# A nanobody against a DsbD N-terminal domain-containing protein

The target was a thiol:disulfide interchange protein DsbD N-terminal domain-containing protein from an Acidobacteriota bacterium.

Target sequence: MATAVSAQTGPAHILQLQTHSKPWAAGASGLVNMNLVIKDGFKIPKRPLPKIQIDSAPNFEIKGELNFIEEGRGNDPEYFNSFKPLALQVRAADSAKPGRYSLGGKFVYFYCSDKEKYCSRAVENVEIPIEILAKK

Starting nanobody, numbered sequentially along the chain: QVQLQESGGGLVQAGGSLRLSCAASGSIFNASFTGWYRQAPGKEREFVAAIINRKYPVYADSVKGRFTISRDNAKNTVYLQMNSLKPEDTAVYYCAVIFVDPTNKDYWGQGTQVTVSS

Co-folded model of the target and the binder:
Amino acid sequence: MATAVSAQTGPAHILQLQTHSKPWAAGASGLVNMNLVIKDGFKIPKRPLPKIQIDSAPNFEIKGELNFIEEGRGNDPEYFNSFKPLALQVRAADSAKPGRYSLGGKFVYFYCSDKEKYCSRAVENVEIPIEILAKK
Amino acid sequence: QVQLQESGGGLVQAGGSLRLSCAASGSIFNASFTGWYRQAPGKEREFVAAIINRKYPVYADSVKGRFTISRDNAKNTVYLQMNSLKPEDTAVYYCAVIFVDPTNKDYWGQGTQVTVSS
Repeated sequence: MATAVSAQTGPAHILQLQTHSKPWAAGASGLVNMNLVIKDGFKIPKRPLPKIQIDSAPNFEIKGELNFIEEGRGNDPEYFNSFKPLALQVRAADSAKPGRYSLGGKFVYFYCSDKEKYCSRAVENVEIPIEILAKK
Repeated sequence: QVQLQESGGGLVQAGGSLRLSCAASGSIFNASFTGWYRQAPGKEREFVAAIINRKYPVYADSVKGRFTISRDNAKNTVYLQMNSLKPEDTAVYYCAVIFVDPTNKDYWGQGTQVTVSS
């Protein structure tokens, strides 16, 4: 019965965050799968790493940590070409009511364009939709 | 191993200028990030400015147009020229150096106090 919930953050961004998850029951943990897509013409420095900070939220506990790892082989040791998928484990409290929620947070990363000869820093708000089912 | 020492902080009136220096005990030529963070009392440390991959200066929005970052590879020193200072610039400023090799630790200075009075 549960359907997956997916979202793409805001307007077109240089490092695009796409999330999706299947609903899960109160009192259990679910996974929020995350994909990162680099906009054509840009590249992401490996250091400092991108950072996703999820705000504290009542009834939800963020477990584990996100590891930004390159998928495949890049030509430049200093920049990501692509990212392996990431996952965030989220525990819903026993008392969480069924429904749709949005986990807010910030996404911070640096990006560079060799064509336009610049780098910059992005600080973006993120909203991660999730859905909680009745406790079993 | 690299040690970082900041200098140039102090008390200055709003509208004034300061130049911070960060001297490294070893080569910073291959650092992928050389820059500055700051922390005001009761707040989280925040990004100020950096040079990315030895080429590209990057600034926090709150300091663009007022602060200029530069580095001198021969002296292994990073500079932050701070102009048009505001009371909200009051903080401890930390130099940071990060190398591309992930087995290297990130290097931080001990910080220098900047106080901007109204």

All structures and outcomes here were computed with a structural model, and they remain plausible predictions that no measurement has tested.

## CDR1 and the target's Arg47–Pro48 loop

Phe33Val, in CDR1, raised the predicted affinity and became the baseline. The phenylalanine had lain against the target's Pro48 and Phe110, whereas valine met Arg47 and Pro48. The compact side chain probably let this loop settle more comfortably against the binder.

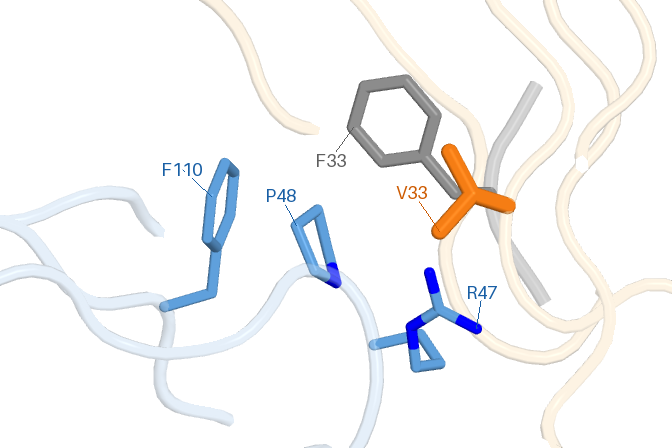
Phe33Val with the target's Arg47, Pro48 and Phe110, with the old side chain gray, the new one orange and target residues blue. These views use one predicted model apiece and draw its polar contacts as dashes; the text goes by what most predictions agree on, which may be fewer bonds.

Ser32Lys with Val33Gly was predicted to bind far worse. Lys32 formed a salt bridge with the target's Glu78, but the binder's Arg54 lost its own, and glycine only grazed Arg47 and Pro48. CDR3 also lost its salt bridge to Arg47. Removing the side chain at 33 may have left the loop unsupported, though either mutation could have been responsible.

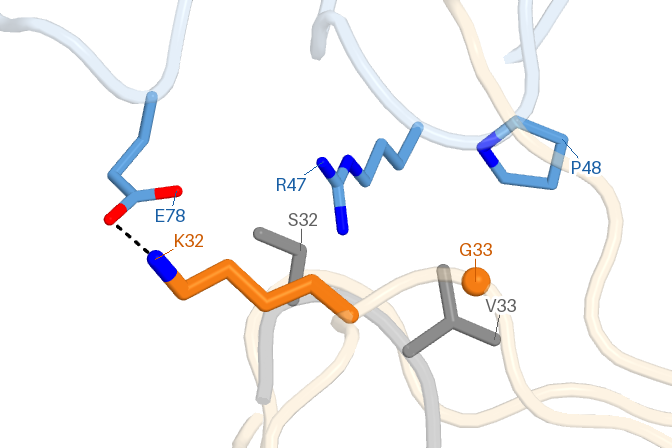
Ser32Lys and Val33Gly with the target's Arg47, Pro48 and Glu78.

## CDR2, CDR3 and the target's charged loops

Lys105Ser, in CDR3, left the predicted affinity about level, and the baseline stood. Neither side chain made lasting contact with the target.

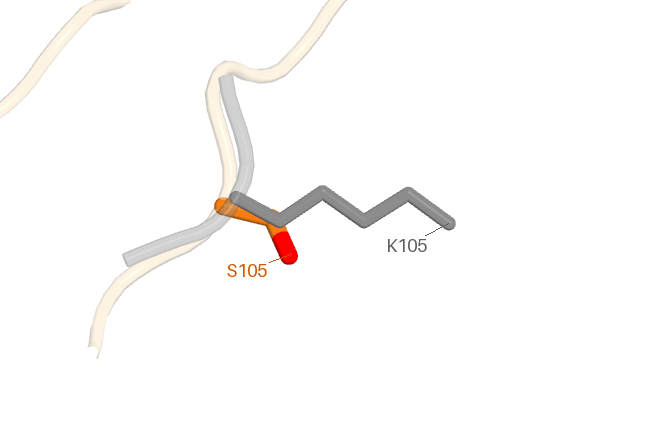
Lys105Ser, with the old binder laid onto the new pose and no target residue close enough to draw.

A variant combining Tyr56Phe, Phe99Val and Asp101Tyr also came out roughly even in the prediction. In CDR2, Phe56 gave up a hydrogen bond to the target's Asp114 but still covered Lys117, Tyr118 and Cys119. In CDR3, Val99 lost a backbone hydrogen bond to the target's Arg47, while Tyr101 reached Pro77. The hydroxyl at 56 seemed dispensable, although gains elsewhere may have masked a cost.

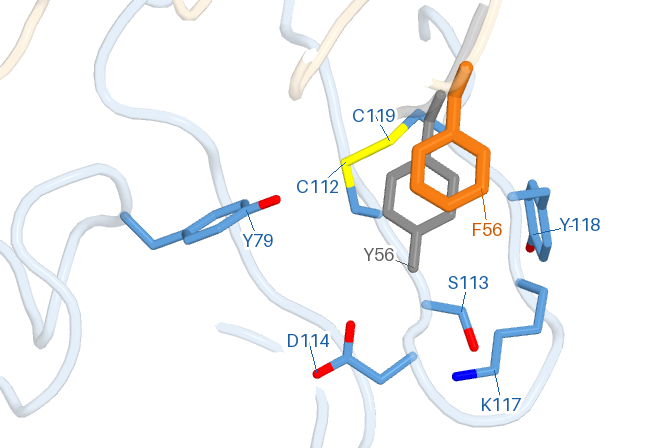
Tyr56Phe with target residues including Asp114, Lys117, Tyr118 and Cys119.

Asn53Leu with Lys55Arg, both in CDR2, was expected to be a stronger binder, and both mutations were carried forward. Leucine stayed against the target's Glu78 and Tyr79 without the hydrogen bond that asparagine had made to Tyr79. Neither residue at 55 held a steady contact. The framework's Glu44 also gained a salt bridge with the target's Lys51. A nonpolar side chain against the tyrosine ring was the likelier source of the gain, but this variant could not separate the mutations.

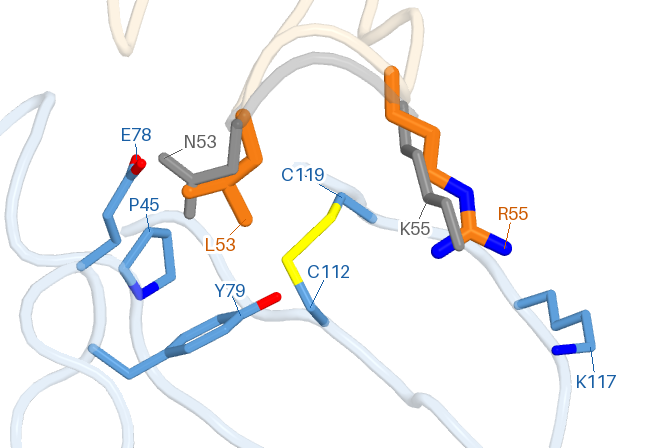
Asn53Leu and Lys55Arg with target residues including Glu78, Tyr79, Lys117 and Cys119.

With Phe99Asp, predicted affinity fell. The backbone hydrogen bond to the target's Arg47 survived, but the binder's Ser32 lost a hydrogen bond to Glu78, Val100 left Lys46, and the framework salt bridge opened. Replacing a ring with a charge may have unsettled CDR3, though the contacts gave no firm explanation.

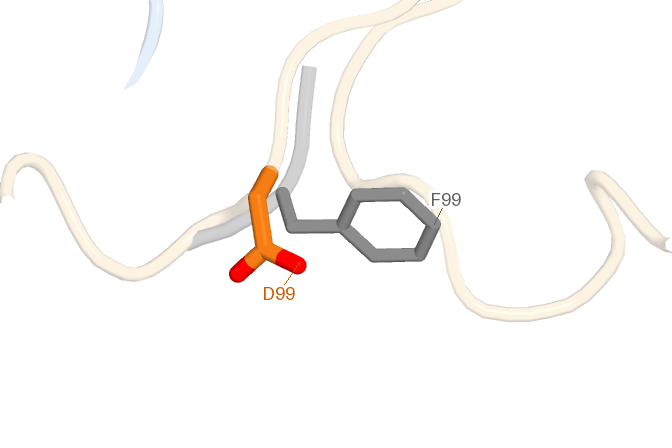
Phe99Asp, with no target residue close enough to draw.

Val33Phe with Leu53Asn, which restored two starting residues, came out behind in the prediction. Phe33 kept the target's Pro48 but lost Arg47. Asn53 hydrogen-bonded to the backbone of the target's Glu78, and the binder's Arg55 paired with Asp114 while also approaching the like charge of Lys43. The new polar bonds apparently did not make up for the loss of valine and leucine.

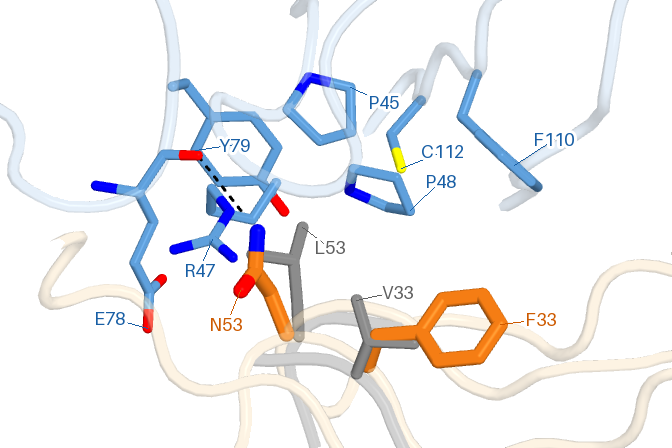
Val33Phe and Leu53Asn with target residues including Arg47, Pro48, Glu78 and Tyr79.

Ile98Glu, in CDR3, made little difference to predicted binding. Nonpolar contact with the target's Arg47 became a salt bridge, while the binder's Ser32 and Glu44 lost their polar bonds. Arginine offers both an aliphatic stem and a charged tip, which may be why either partner served.

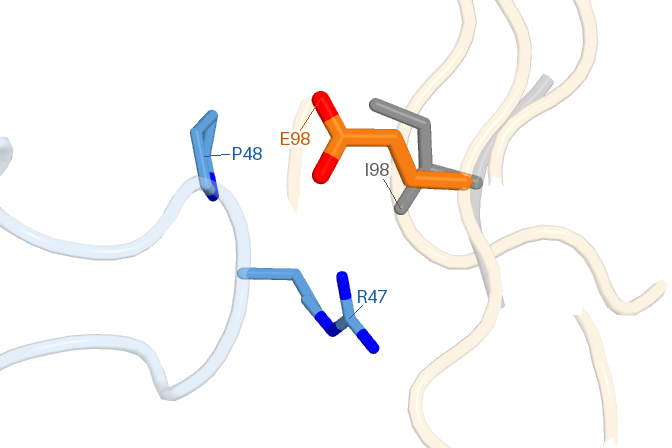
Ile98Glu with the target's Arg47 and Pro48.

## The Lys117–Arg121 strand and the loops beside it

Tyr56Ile with Val58Glu was expected to be a far weaker binder, and the model could not place it reliably. In the baseline, Tyr56 had covered the target's Lys117 to Cys119, and Val58 had nestled among Phe110, Cys119, Ser120 and Arg121. Burying a carboxylate there would probably be costly even with an arginine nearby, and branched isoleucine may have fitted the strand poorly.

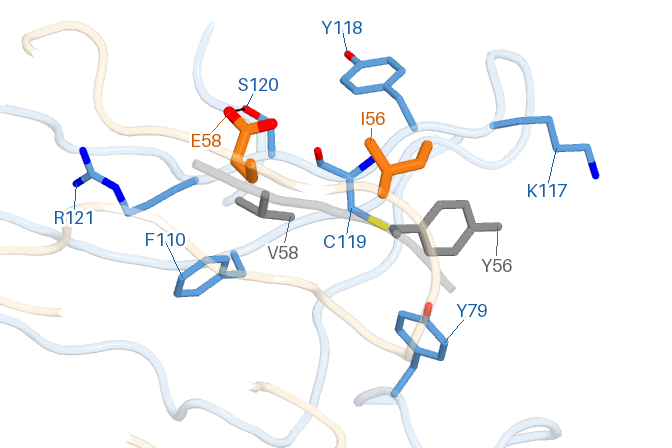
Tyr56Ile and Val58Glu with target residues including Phe110 and Lys117 to Arg121.

Predicted affinity held roughly steady with Tyr56Met and Val100Asn. Methionine kept the target's Tyr118 and Cys119, though not Lys117. Asn100 lost valine's contacts with the target's Lys46 and Glu78 and only brushed Arg47. A long, flexible nonpolar side chain thus seemed able to replace the ring at 56.

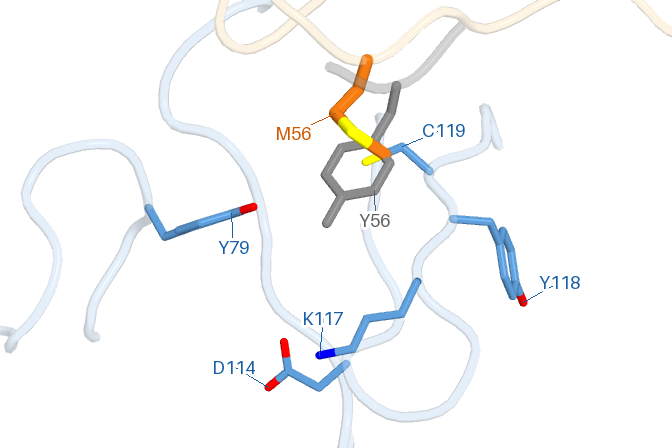
Tyr56Met with the target's Tyr79, Asp114, Lys117, Tyr118 and Cys119.

Asp101Glu was predicted to bind worse. Neither CDR3 acid touched the target consistently, yet the pose shifted, and the binder's Ser32 and Arg54 both lost their bonds to Glu78. The contacts did not reveal why so modest a mutation moved the binder.

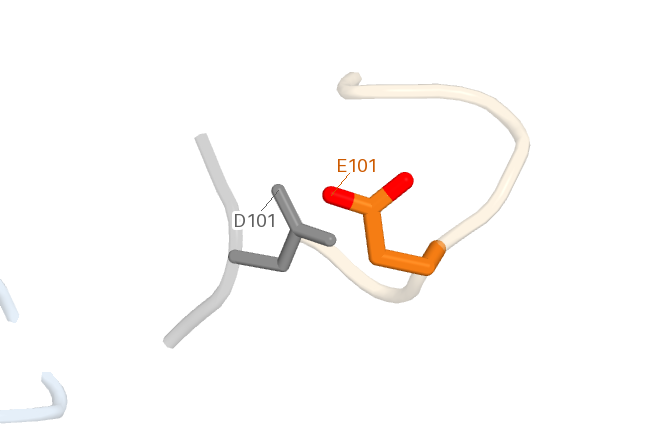
Asp101Glu, with the old binder laid onto the new pose and no target residue close enough to draw.

Asp106Asn, also in CDR3, finished about level with the baseline in the prediction. The neutral amide gave up the salt bridge with the target's Arg47, suggesting that this pair contributed little on balance.

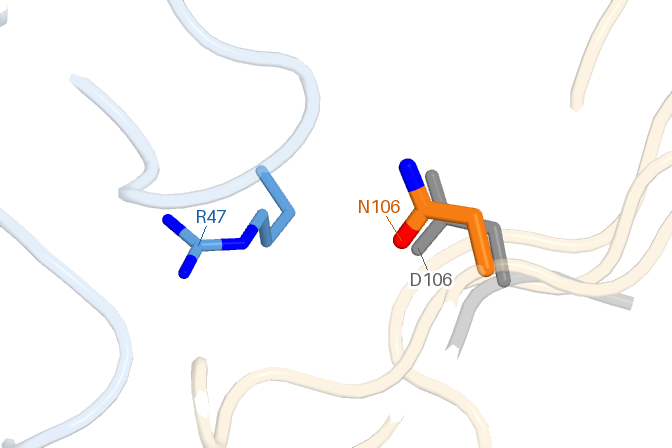
Asp106Asn with the target's Arg47.

For Leu53Ser, Tyr56Ser and Phe99Trp together, predicted affinity fell sharply. Ser53 hydrogen-bonded to the target's Glu78 and Tyr79, but Ser56 no longer held the strand, and Trp99 only skimmed Arg47. The loss of nonpolar surface at two CDR2 positions was a plausible cause, although tryptophan may have contributed.

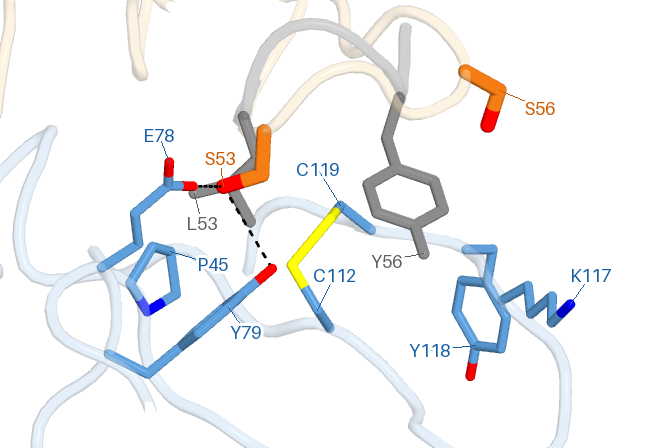
Leu53Ser and Tyr56Ser with target residues including Glu78, Tyr79 and Lys117 to Cys119.

The CDR2 mutations Ile52Val, Pro57Tyr and Val58Ala together came out far behind in the prediction, with no trustworthy placement. Ile52 had rested against the target's Pro45 and Pro48, Pro57 had just reached Cys119, and Val58 had met Phe110 and the strand. Shortening two side chains probably loosened the fit, and removing proline may have changed the backbone's shape.

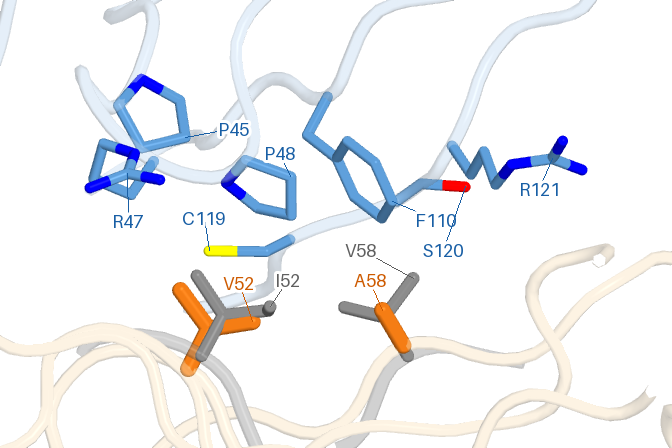
Ile52Val and Val58Ala, laid onto the earlier design's pose, with target residues including Pro48, Phe110 and Cys119.

Ile52Thr, Arg55Pro and Tyr56Ile likewise gave a much weaker predicted binder whose position was uncertain. Threonine brought a hydroxyl to a residue that had faced two target prolines, Pro55 would have constrained the CDR2 backbone, and the ring over the target's Lys117 to Cys119 was gone. Both variants with Ile56 had fared badly, but neither isolated it.

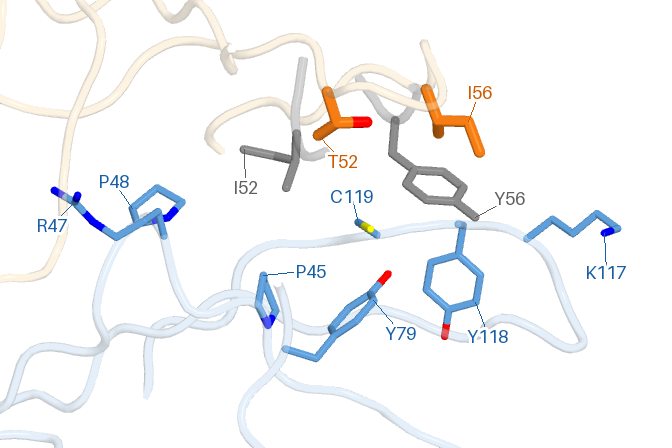
Ile52Thr and Tyr56Ile, laid onto the earlier design's pose, with target residues including Pro45, Pro48 and Tyr118.

## Around Arg47, Phe110 and Tyr79

Asp106Glu left predicted binding essentially unchanged and was not kept. The longer acid preserved the salt bridge with the target's Arg47, which gained a contact with the binder's Val100 and lost its hydrogen bond to the Phe99 backbone.

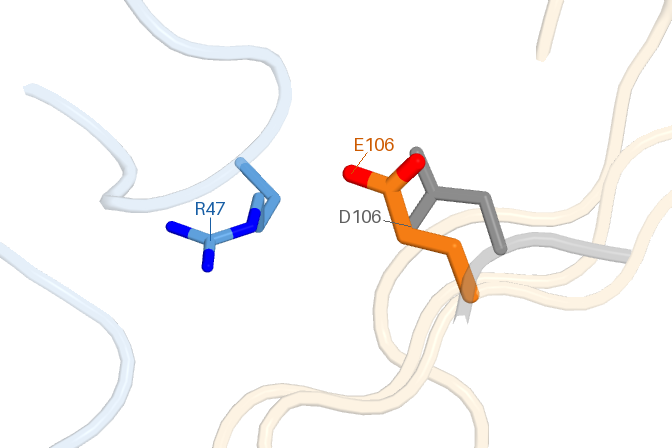
Asp106Glu with the target's Arg47.

Phe29Ser, Ile52Leu and Asp106Glu together were predicted to bind better and became the baseline. Where isoleucine had met the target's Pro45 and Pro48, Leu52 spanned Pro48, Phe110 and Cys119, and Glu106 kept the bridge to Arg47. Since Asp106Glu alone had been neutral, leucine's fit in this hydrophobic patch was the likeliest explanation. CDR1 position 29 made no steady contact before or after, but an indirect effect remained possible.

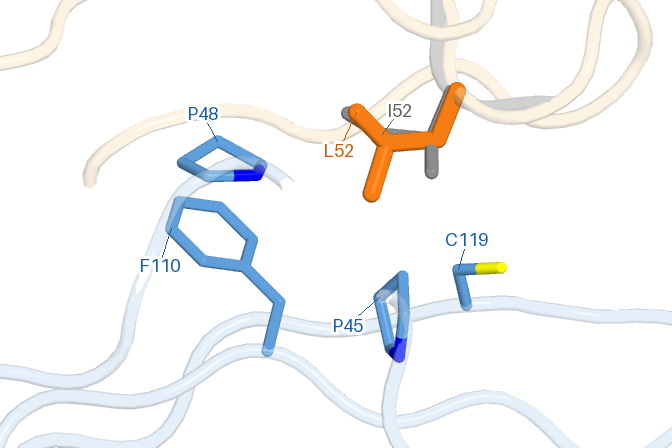
Ile52Leu, with the old binder laid onto the new pose, beside the target's Pro45, Pro48, Phe110 and Cys119.

Leu53Asn on its own lowered predicted affinity steeply. Asparagine hydrogen-bonded to the target's Tyr79 but gave up leucine's close fit against that ring and Glu78. This isolated the value of leucine and agreed with the earlier variants at 53: nonpolar contact appeared to be worth more here than a hydrogen bond.

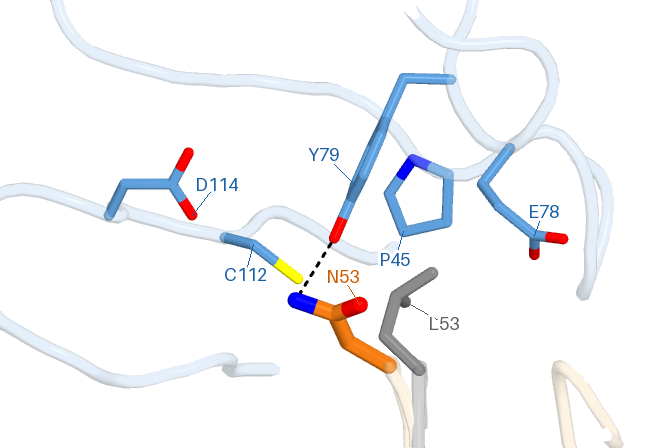
Leu53Asn with target residues including Pro45, Glu78 and Tyr79.

## The complex as a whole

The best design carried Phe29Ser, Phe33Val, Ile52Leu, Asn53Leu, Lys55Arg and Asp106Glu. It was predicted to bind far better than the starting nanobody, with a confidently modelled interface.

Final sequence: QVQLQESGGGLVQAGGSLRLSCAASGSISNASVTGWYRQAPGKEREFVAAILLRRYPVYADSVKGRFTISRDNAKNTVYLQMNSLKPEDTAVYYCAVIFVDPTNKEYWGQGTQVTVSS

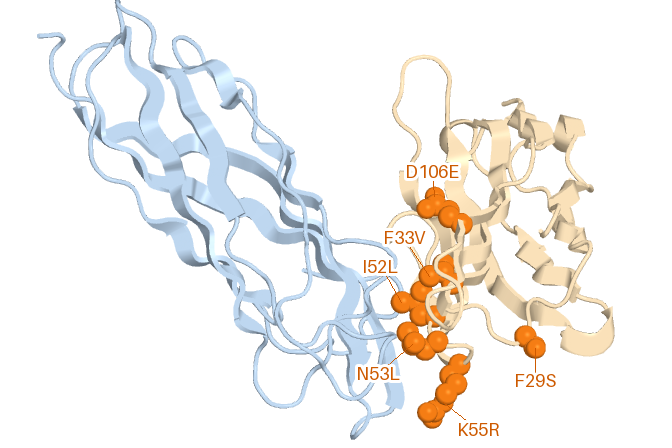
The final complex, with the target pale blue, the binder pale orange and side chains that differ from the start as orange spheres.

## What this target wants from a binder

The predictions favored a largely nonpolar interface built on CDR2. The clearest preferences were for leucine at binder position 53, against the target's Glu78 and Tyr79, and valine at 33, against Arg47 and Pro48. Less directly, they favored leucine at 52 and valine at 58 around the target's Phe110 and Cys119, and tyrosine, phenylalanine or methionine at 56 along the strand. The framework's Phe47, never varied, also lay against the target's Phe110 and Arg121.

Around this patch, the binder's Ser32 and Arg54 bonded to the target's Glu78, Glu44 to Lys51, and Glu106 to Arg47. Adding a salt bridge at 98 or removing one at 106 made little predicted difference.

The predictions argued against asparagine at 53, aspartate at 99 and glutamate at 101. With less certainty, because the mutations came in groups, they also disfavored lysine at 32, glycine at 33, smaller residues at 52, serine at 53, isoleucine or serine at 56, alanine or glutamate at 58, and adding or removing a proline in CDR2.